# A nanobody against 581_t:CDS:1 from Ambispora

The target, 581_t:CDS:1 from Ambispora, or possibly one domain of it: MAIDVFTQILKDHDSIEDLYRLFQGETDPKNREKIGNDIIREATVHTYTEEIVVYRAYQEYMPDGKKYAQDSLKEHEDIRKMLAKLEFLKVTDPEYAEMMDLAMKEFVKHVKEEEEEILPRLKRYLNDELVDDLGEEYARIKPTVPQKPKIHD

The starting nanobody (VHH): QVQLVESGGGSVQPGESLRLSCQASGRISSFYTVAWYRQAPGKQRELVARIIGDFYEDYGDSAWGRFTISRDNTRNTVYLQMTSLNVEDTAVYYCNGKLRDIENPALDLDYWGRGTQVTVSS

Folding the sequences together gives this model.
């Protein structure tokens, strides 16, 4: 059974945004820490998986794909830098909530552009077989990527 | 278009265990949230357990420590393992799943099963 790559991407985006809404409403420090840790984990896995599978597809199939891939990679790296800083903060520190809010604002901005412009553009250059192949690759790669953000610089 | 069907309910005595199952007609791996809710007579529906994404689980206050939610994508099934049941757990239990409508991305689709009765009585 083929797994649609676009459905998988949307599921990841919605999962992370739903977790962030829970974080915003949670007051117990232990629960906030649990939710925060899973936001970091989900976002890290998602962003690395997209880089390996989806941004390669940008470059391979879209005429302007190299630019989209480079810009999107930069946005991912910026988001992961903010997520990495959270791992050095206590959840009870006011700076923790401020950094999480900042990271999620950048994530939502990135996701909006991806969902409204870039992914629809990519879809125009793919046939059903390619969409299925990318979906299989996305599912295959996702369990292999790092679960914590890495700072390249 | 997706149907959720619960099974595994029944009558048990206090202290016993039950395992509920929820079978989906579509692909359960497409849901970004899967959950169990319950409703006792005269009470409002309440969250029992929830999975968000790949890693996150949470539980309602009444279920904490006694119930475990799990998802098996290969069997296309969501489970609720209930232990140490008491009379207050008597309710209809509903399976729930949420996914984004790809054709109308501004809309989420929220699917509910018909429910399965759990009765705990001495």
């Amino acid at each position: 059974m083929a797994i649609d790559v676009f459905t998988q991407i949307l599921k990841d985006h919605d999962s992370i945004e739903d977790l962030y809404r829970l974080f915003q409403g949670e007051t117990d420090p232990k629960n906030r820490e649990k939710i925060g840790n899973d936001i970091i984990r989900e976002a890290t896995v998602h962003t690395y998986t997209e880089e390996i599978v989806v941004y390669r597809a940008y470059q391979e199939y879209m005429p302007d794909g190299k630019k989209y891939a480079q810009d999107s990679l930069k946005e991912h790296e910026d988001i992961r830098k903010m997520l990495a800083k959270l791992e050095f903060l206590k959840v009870t520190d006011p700076e923790y909530a401020e950094m999480m809010d900042l990271a999620m604002k950048e994530f939502v901005k990135h996701v909006k552009e991806e969902e409204e412009e870039i992914l629809p553009r990519l879809k125009r250059y793919l046939n059903d077989e390619l969409v299925d192949d990318l979906g299989e690759e996305y599912a295959r790669i996702k369990p292999t990527v790092p679960q914590k953000p890495k700072i390249h610089d | 278009q997706v149907q959720l069907v619960e099974s595994g309910g029944g009558s048990v005595q206090p202290g016993e265990s039950l395992r509920l199952s929820c079978q989906a007609s579509g692909r359960i791996s497409s849901f970004y949230t899967v959950a169990w809710y319950r409703q006792a007579p005269g009470k409002q529906r309440e969250l029992v357990a929830r999975i968000i994404g790949d890693f996150y689980e949470d539980y309602g206050d009444s279920a904490w420590g006694r119930f475990t939610i799990s998802r098996d994508n290969t069997r296309n099934t969501v489970y609720l393992q209930m232990t140490s049941l008491n009379v207050e757990d008597t309710a209809v239990y509903y399976c729930n799943g949420k996914l984004r409508d790809i054709e109308n991305p501004a809309l989420d689709l929220d699917y509910w099963g018909r429910g399965t009765q759990v009765t705990v009585s001495s």

The site is mostly helical. One stretch of the target presents Leu10, Lys11, Asp14, Ser15, Asp18, Leu19 and Leu22, and another presents Lys34, Asp38 and Glu42, with Glu115 and the N-terminus also within reach. All structures and outcomes here come from computation, and none from experiment.

Each design mutates the template, meaning the best design so far. Residues are numbered sequentially along each chain, without an antibody numbering scheme.

## CDR2 and CDR3 against the helices

Gly53, in the binder's CDR2, only grazes target Ser15 and Glu42. What happens with Gly53→Thr?

The design is a poorer predicted binder, so glycine stays. The threonine rests against target Ser15 and Leu19, but its neighbours shift: binder Ile52 loses target Leu19, and binder Asp54 loses its salt bridge to target Lys142. A branched side chain here probably disturbs the surrounding loop.

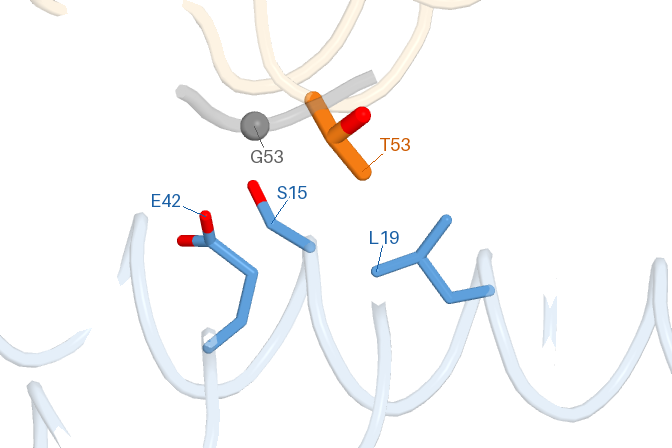
Gly53→Thr beside target Ser15, Leu19 and Glu42, with the old residue in gray, the new one in orange and target residues in blue. Here and below, any dashes link polar atoms that lie close in one sampled model; the discussion ignores those that don't recur across predictions.

In CDR3, binder Arg100 lies against target Leu10 and Asp14 and forms salt bridges with Asp14 and Glu115. How does Arg100→Lys, which keeps the charge, compare?

It gives a far poorer predicted binder, which cannot be placed reliably on the target. Positive charge alone seems insufficient. Arginine's broad guanidinium group may span the acidic side chains in a way that lysine's amine cannot.

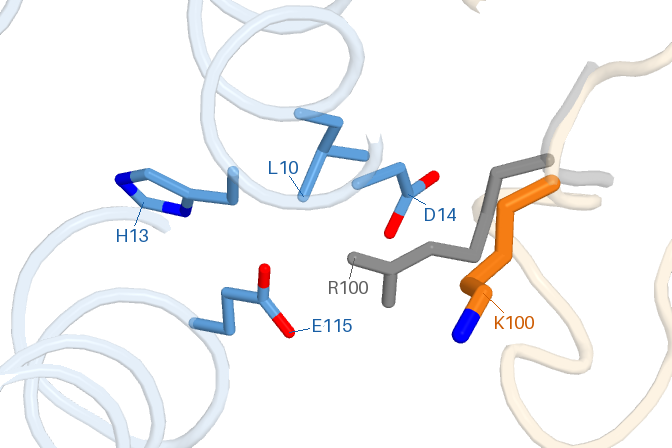
Arg100→Lys with target Leu10, His13, Asp14 and Glu115.

Binder Tyr56, in CDR2, spreads across target Leu19, Leu22, Lys34, Ile35 and Asp38. Where does Tyr56→Ser lead?

To a better predicted binder, which becomes the template. Serine still touches target Leu19 and Asp38 and now makes a hydrogen bond to Asp38, while binder Arg27 gains one to the backbone of target Met1. A well-placed polar partner for Asp38 may be worth more than the ring's wider coverage.

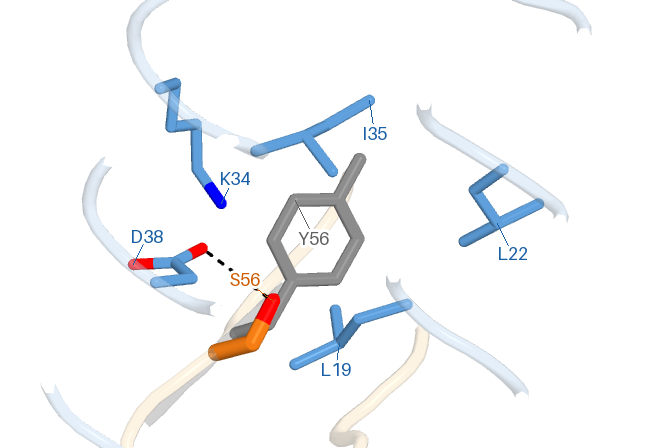
Tyr56→Ser among target Leu19, Leu22, Lys34, Ile35 and Asp38.

With binder Ser56 now touching target Leu19 and bonded to Asp38, what does the longer polar side chain of Ser56→Gln do?

It makes a much poorer predicted binder. Glutamine keeps target Leu19 but bonds to Lys34 in place of Asp38, and the backbone of binder Gly53 loses a hydrogen bond to target Ser15. Which partner position 56 engages appears to matter more than polarity as such.

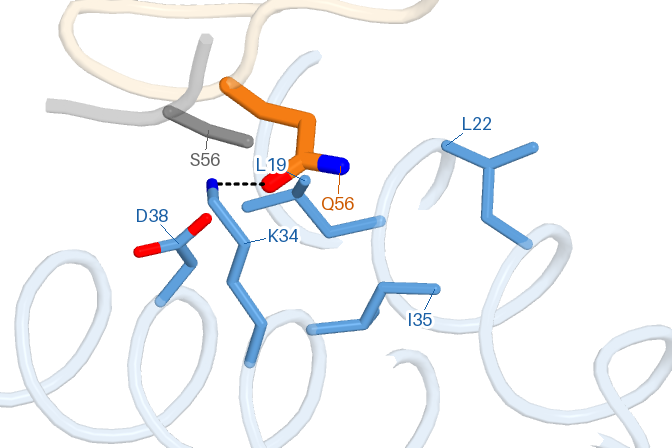
Ser56→Gln among target Leu19, Leu22, Lys34, Ile35 and Asp38.

## The target's N-terminus and the CDR2 surface

Arg27, in the binder's CDR1, hydrogen-bonds to the backbone of target Met1 and leans on Ile3. What comes of Arg27→Lys?

As a predicted binder it is about equal to the template, which keeps its arginine. Lysine makes the same contacts, suggesting that either long side chain can donate the hydrogen bond this loop accepts.

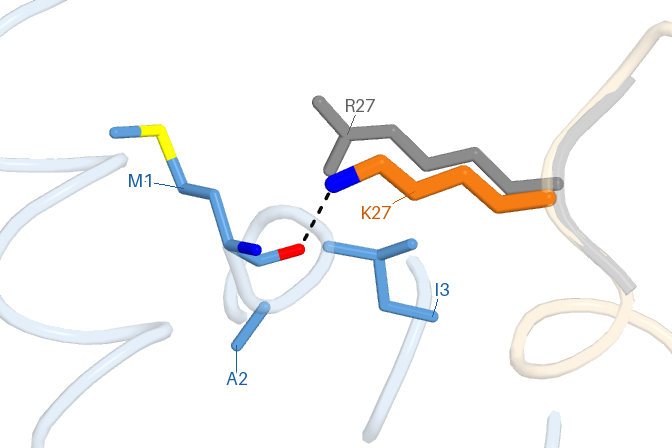
Arg27→Lys next to target Met1, Ala2 and Ile3.

Return to binder Ser56 and its target partners, Leu19 and Asp38. How does a positive charge, Ser56→Arg, fare?

The result is a comparable predicted binder, and serine stays. Arginine forms a salt bridge with target Asp38 and lies along Leu19 and Leu22, although binder Gly53 again loses its bond to target Ser15. Since arginine engages Asp38 and glutamine does not, that interaction probably counts for more than side-chain size.

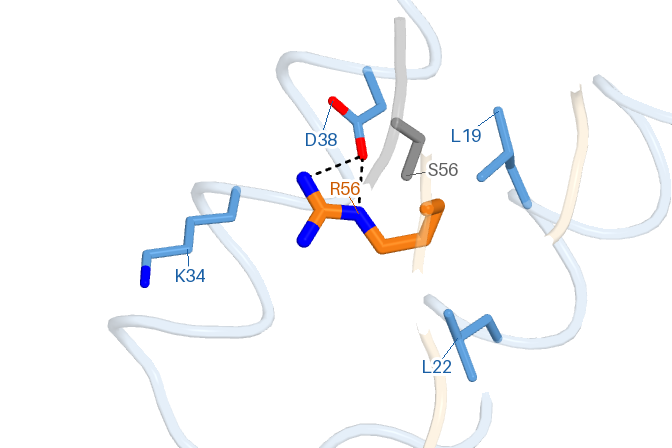
Ser56→Arg with target Leu19, Leu22, Lys34 and Asp38.

Binder Asp54, in CDR2, sits among mixed charges. It forms salt bridges with target Lys11 and Lys142, lies near the acidic Asp12 and Glu42, and bonds to Glu42 through its backbone. What does the extra reach of Asp54→Glu change?

Very little: this is a similar predicted binder, and it is not carried forward. The salt bridges and backbone bond persist. The charge moves clear of target Glu42 but remains near Asp12, so either acid seems to strike much the same balance.

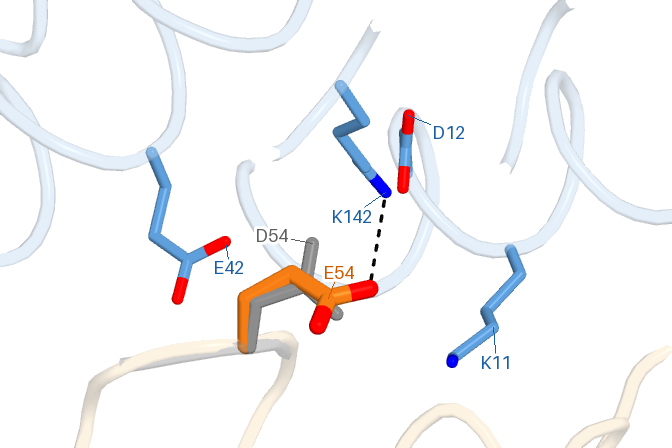
Asp54→Glu amid target Lys11, Asp12, Glu42 and Lys142.

Nearby in CDR2, binder Ile52 nestles against target Ser15, Asp18 and Leu19. What would you expect of Ile52→Gln?

This is a far poorer predicted binder, with no dependable bound arrangement to inspect. Isoleucine plausibly supplies a firm nonpolar surface against the helix, which a flexible amide would replace badly.

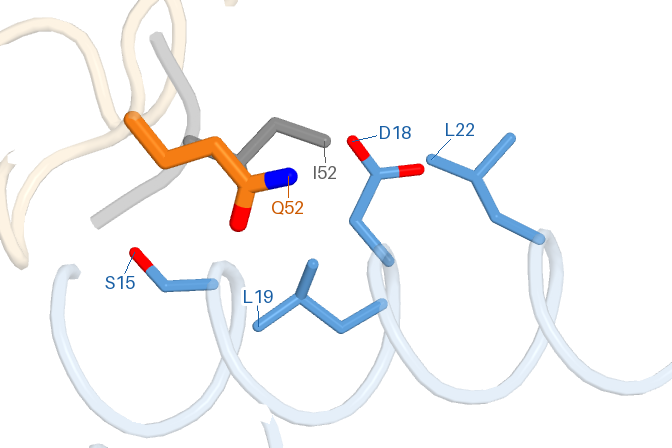
Ile52→Gln, overlaid on the template's pose, with target Ser15, Asp18, Leu19 and Leu22.

## The target's acidic side chains

Binder Tyr32, in CDR1, covers target Lys11, Asp14, Ser15 and Asp18. How does an aliphatic replacement, Tyr32→Leu, turn out?

A much poorer predicted binder results. Of those target residues, leucine reaches only Asp14. Binder Thr33 and Ile52 let go of target Asp18, and binder Arg100 loses its salt bridge to target Glu115, though binder Lys98 gains one to Asp18. The ring may help seat the neighbouring loops as well as its own.

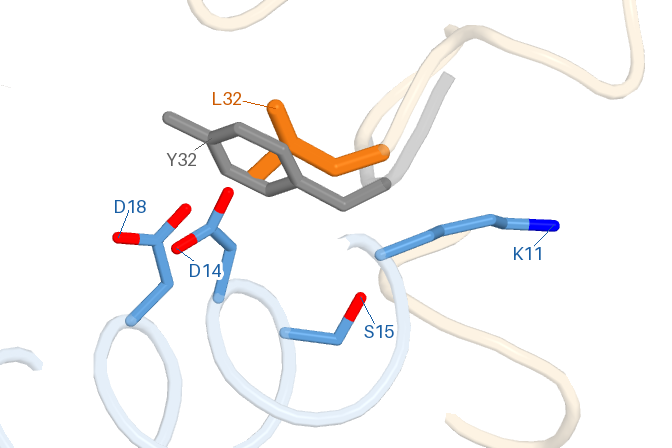
Tyr32→Leu facing target Lys11, Asp14, Ser15 and Asp18.

The patch beneath binder Tyr32 includes the negative charges of target Asp14 and Asp18. What about Tyr32→Lys?

It too is a far poorer predicted binder, and its position on the target is uncertain. That leaves no contacts to explain the result, but opposite charge apparently cannot stand in for the ring.

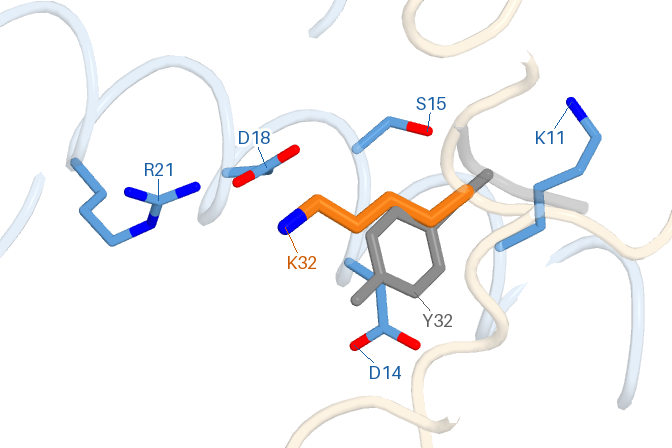
Tyr32→Lys, overlaid on the template's pose, with target Lys11, Asp14, Ser15, Asp18 and Arg21.

Binder Ser56 still touches target Leu19 and hydrogen-bonds to Asp38. What follows from Ser56→Asp?

The design is a much poorer predicted binder and settles into no convincing complex. The likely cause is that a carboxylate replaces the hydrogen-bond donor beside target Asp38, turning attraction into repulsion.

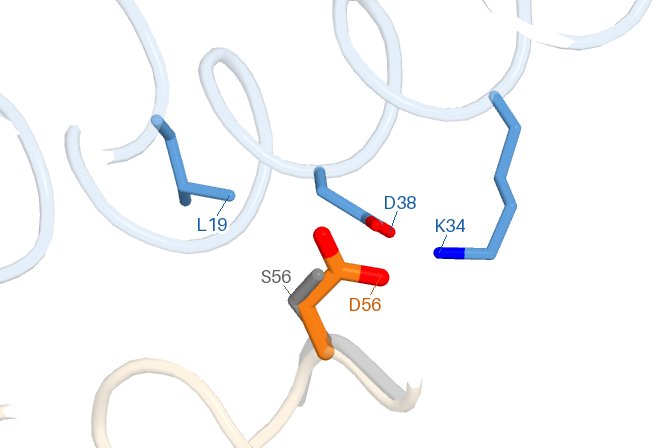
Ser56→Asp, overlaid on the template's pose, with target Leu19, Lys34 and Asp38.

Asp108, in the binder's CDR3, has no consistent target contact in the template, though in the starting design it lies near target Asp14. What does reversing its charge with Asp108→Arg do?

It yields a better predicted binder, so the template now carries Tyr56→Ser/Asp108→Arg. The new arginine forms a salt bridge with target Asp14. Binder Arg100 keeps its own bridge to Asp14 while fitting less closely against it, and some packing by binder Asp54 and Ser56 is also lost. The gain probably comes from putting a complementary charge beside an acidic patch.

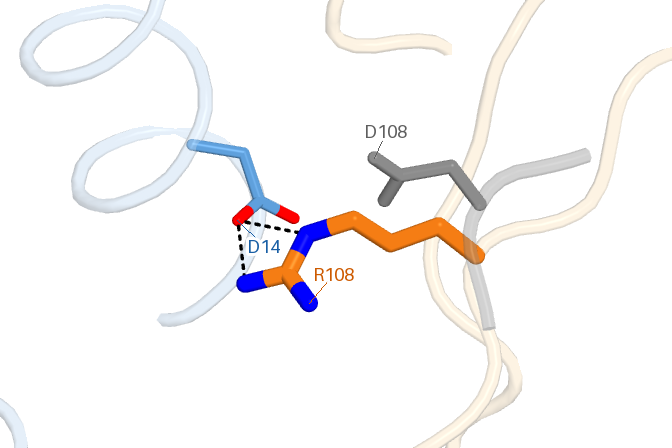
Asp108→Arg with target Asp14.

In this template, binder Arg100 touches target Leu10 and pairs with Asp14 and Glu115. With binder Arg108 also engaging Asp14, how does Arg100→Phe fare?

It is a far poorer predicted binder, with no trustworthy placement on the target. A phenyl ring could suit target Leu10, but it cannot form salt bridges, and Arg108 does not seem to make up for their loss.

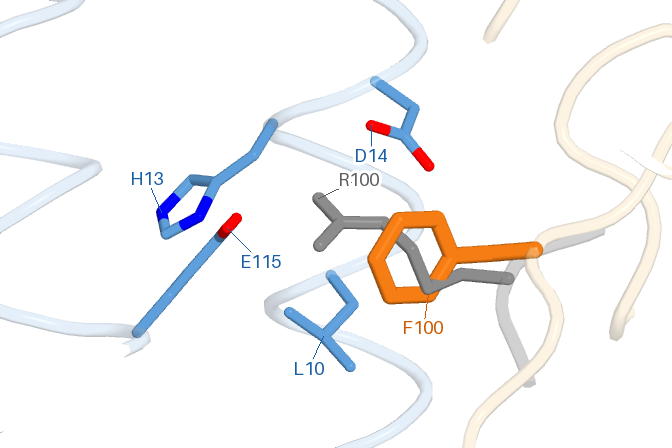
Arg100→Phe with target Leu10, His13, Asp14 and Glu115.

Histidine has a ring that can make hydrogen bonds. What does binder Arg100→His do among the same target residues, Leu10, Asp14 and Glu115?

Again the outcome is a much poorer predicted binder. Histidine touches target Leu10 and Asp14 and hydrogen-bonds to Asp14, but makes no salt bridge and misses Glu115. Taken with lysine and phenylalanine, this suggests that the position needs arginine's charge, reach and shape together.

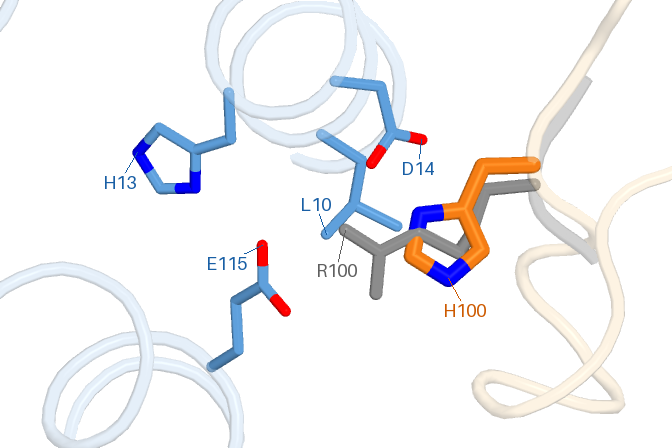
Arg100→His with target Leu10, His13, Asp14 and Glu115.

## CDR1 along the target helix from Lys11 to Asp18

Binder Ser29, in CDR1, hydrogen-bonds through its backbone to target Lys11. What is the effect of Ser29→Asp?

The design is neither a better nor a poorer predicted binder to any clear degree, so serine stays. The backbone bond remains, and no salt bridge to Lys11 appears. A contact made by the main chain presumably depends little on the side chain.

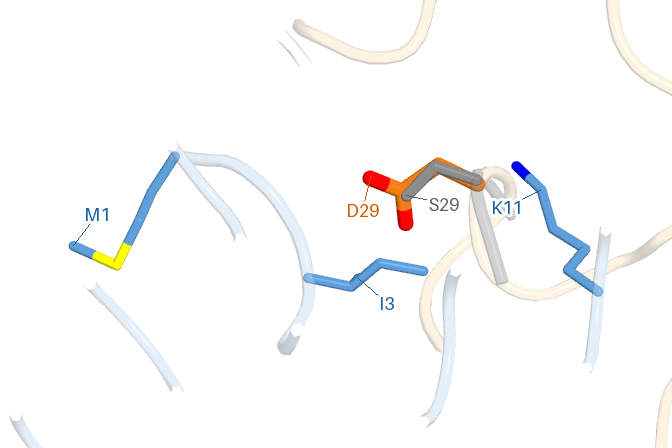
Ser29→Asp near target Met1, Ile3 and Lys11.

Binder Tyr32 now rests on target Lys11, Asp14 and Asp18. How does Tyr32→Asp compare?

It is a poorer predicted binder. Aspartate still touches target Lys11 and Asp14, but brings its negative charge close to Asp14 and Asp18, and binder Thr33 loses its hydrogen bond to Asp18. Repulsion may contribute, although the leucine and lysine results point to the missing ring as the shared problem.

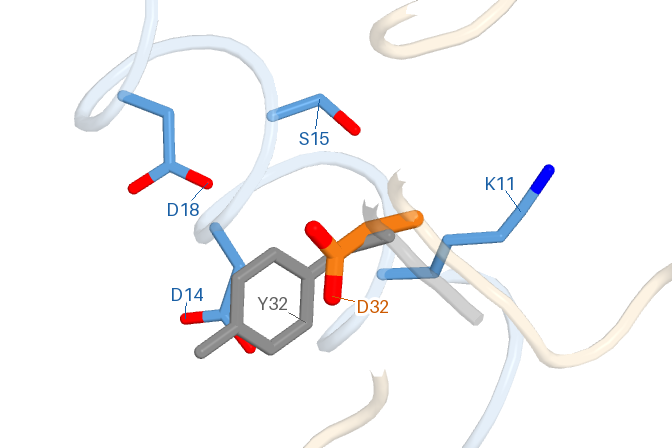
Tyr32→Asp facing target Lys11, Asp14, Ser15 and Asp18.

What does binder Tyr32→Lys do in a template containing Arg108, where the tyrosine lies over target Lys11, Asp14 and Asp18?

It remains a far poorer predicted binder. This time the contacts can be read: lysine forms salt bridges with target Asp14 and Asp18, but approaches the positive Arg21, and binder Thr33 loses its bond to Asp18. The new salt bridges apparently do not repay the packing and hydrogen bonding they displace.

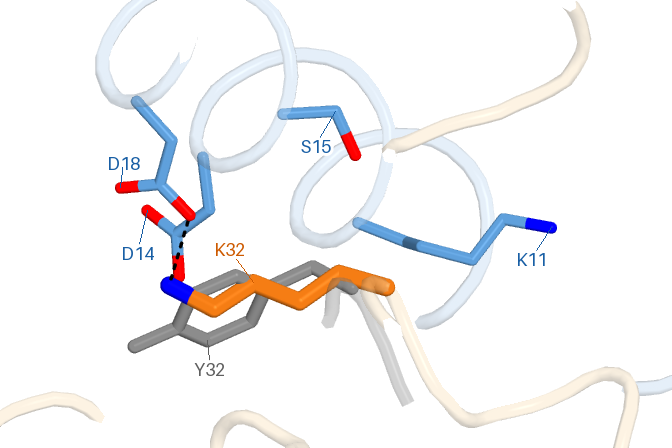
Tyr32→Lys facing target Lys11, Asp14, Ser15 and Asp18.

And what if binder Tyr32→Gly leaves no side chain over target Lys11, Asp14 and Asp18?

That makes a poorer predicted binder, though the drop is smaller than with lysine. Glycine's backbone bonds to target Ser15, and binder Glu103 gains a salt bridge to target Lys123, while binder Asp54 loses its bridge to target Lys11. Losing the ring's coverage is again the likely cost. The contacts do not fully explain why glycine and aspartate cost less than leucine and lysine.

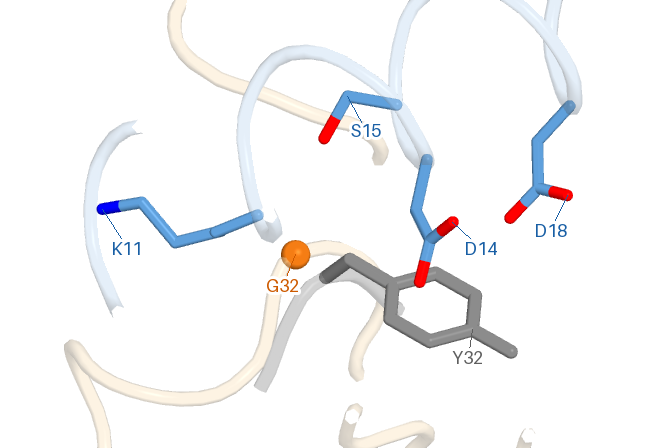
Tyr32→Gly facing target Lys11, Asp14, Ser15 and Asp18.

## The whole interface

The best design overall carries Tyr56→Ser/Asp108→Arg. It is a far better predicted binder than the starting nanobody, and its interface is modelled with confidence.

Its sequence: QVQLVESGGGSVQPGESLRLSCQASGRISSFYTVAWYRQAPGKQRELVARIIGDFSEDYGDSAWGRFTISRDNTRNTVYLQMTSLNVEDTAVYYCNGKLRDIENPALRLDYWGRGTQVTVSS

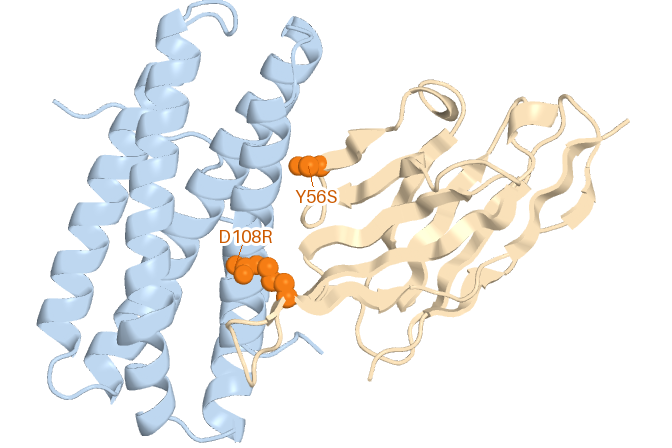
The final complex, with the target in pale blue, the binder in pale orange and the side chains from Tyr56→Ser/Asp108→Arg as orange spheres.

What, then, does this target want from a binder? The predictions favor positive charges and hydrogen-bond donors placed precisely against its acidic residues. In CDR3, that means arginine at binder position 100, spanning target Asp14 and Glu115, and arginine at 108, also paired with Asp14. At binder position 56 they favor a partner for target Asp38, with serine and arginine doing about equally well.

They also favor close packing along the helix, with binder Tyr32 over target Lys11, Asp14 and Asp18, binder Ile52 against target Ser15, Asp18 and Leu19, and glycine at binder position 53. There is more latitude at binder positions 27, 29 and 54, where lysine, aspartate and glutamate, respectively, preserve the main contacts.

The predictions disfavor replacing binder Tyr32 or Arg100, even with a residue whose charge looks suitable. They also weigh against glutamine at 52, threonine at 53, and a side chain at 56 that either abandons target Asp38 or confronts it with another negative charge.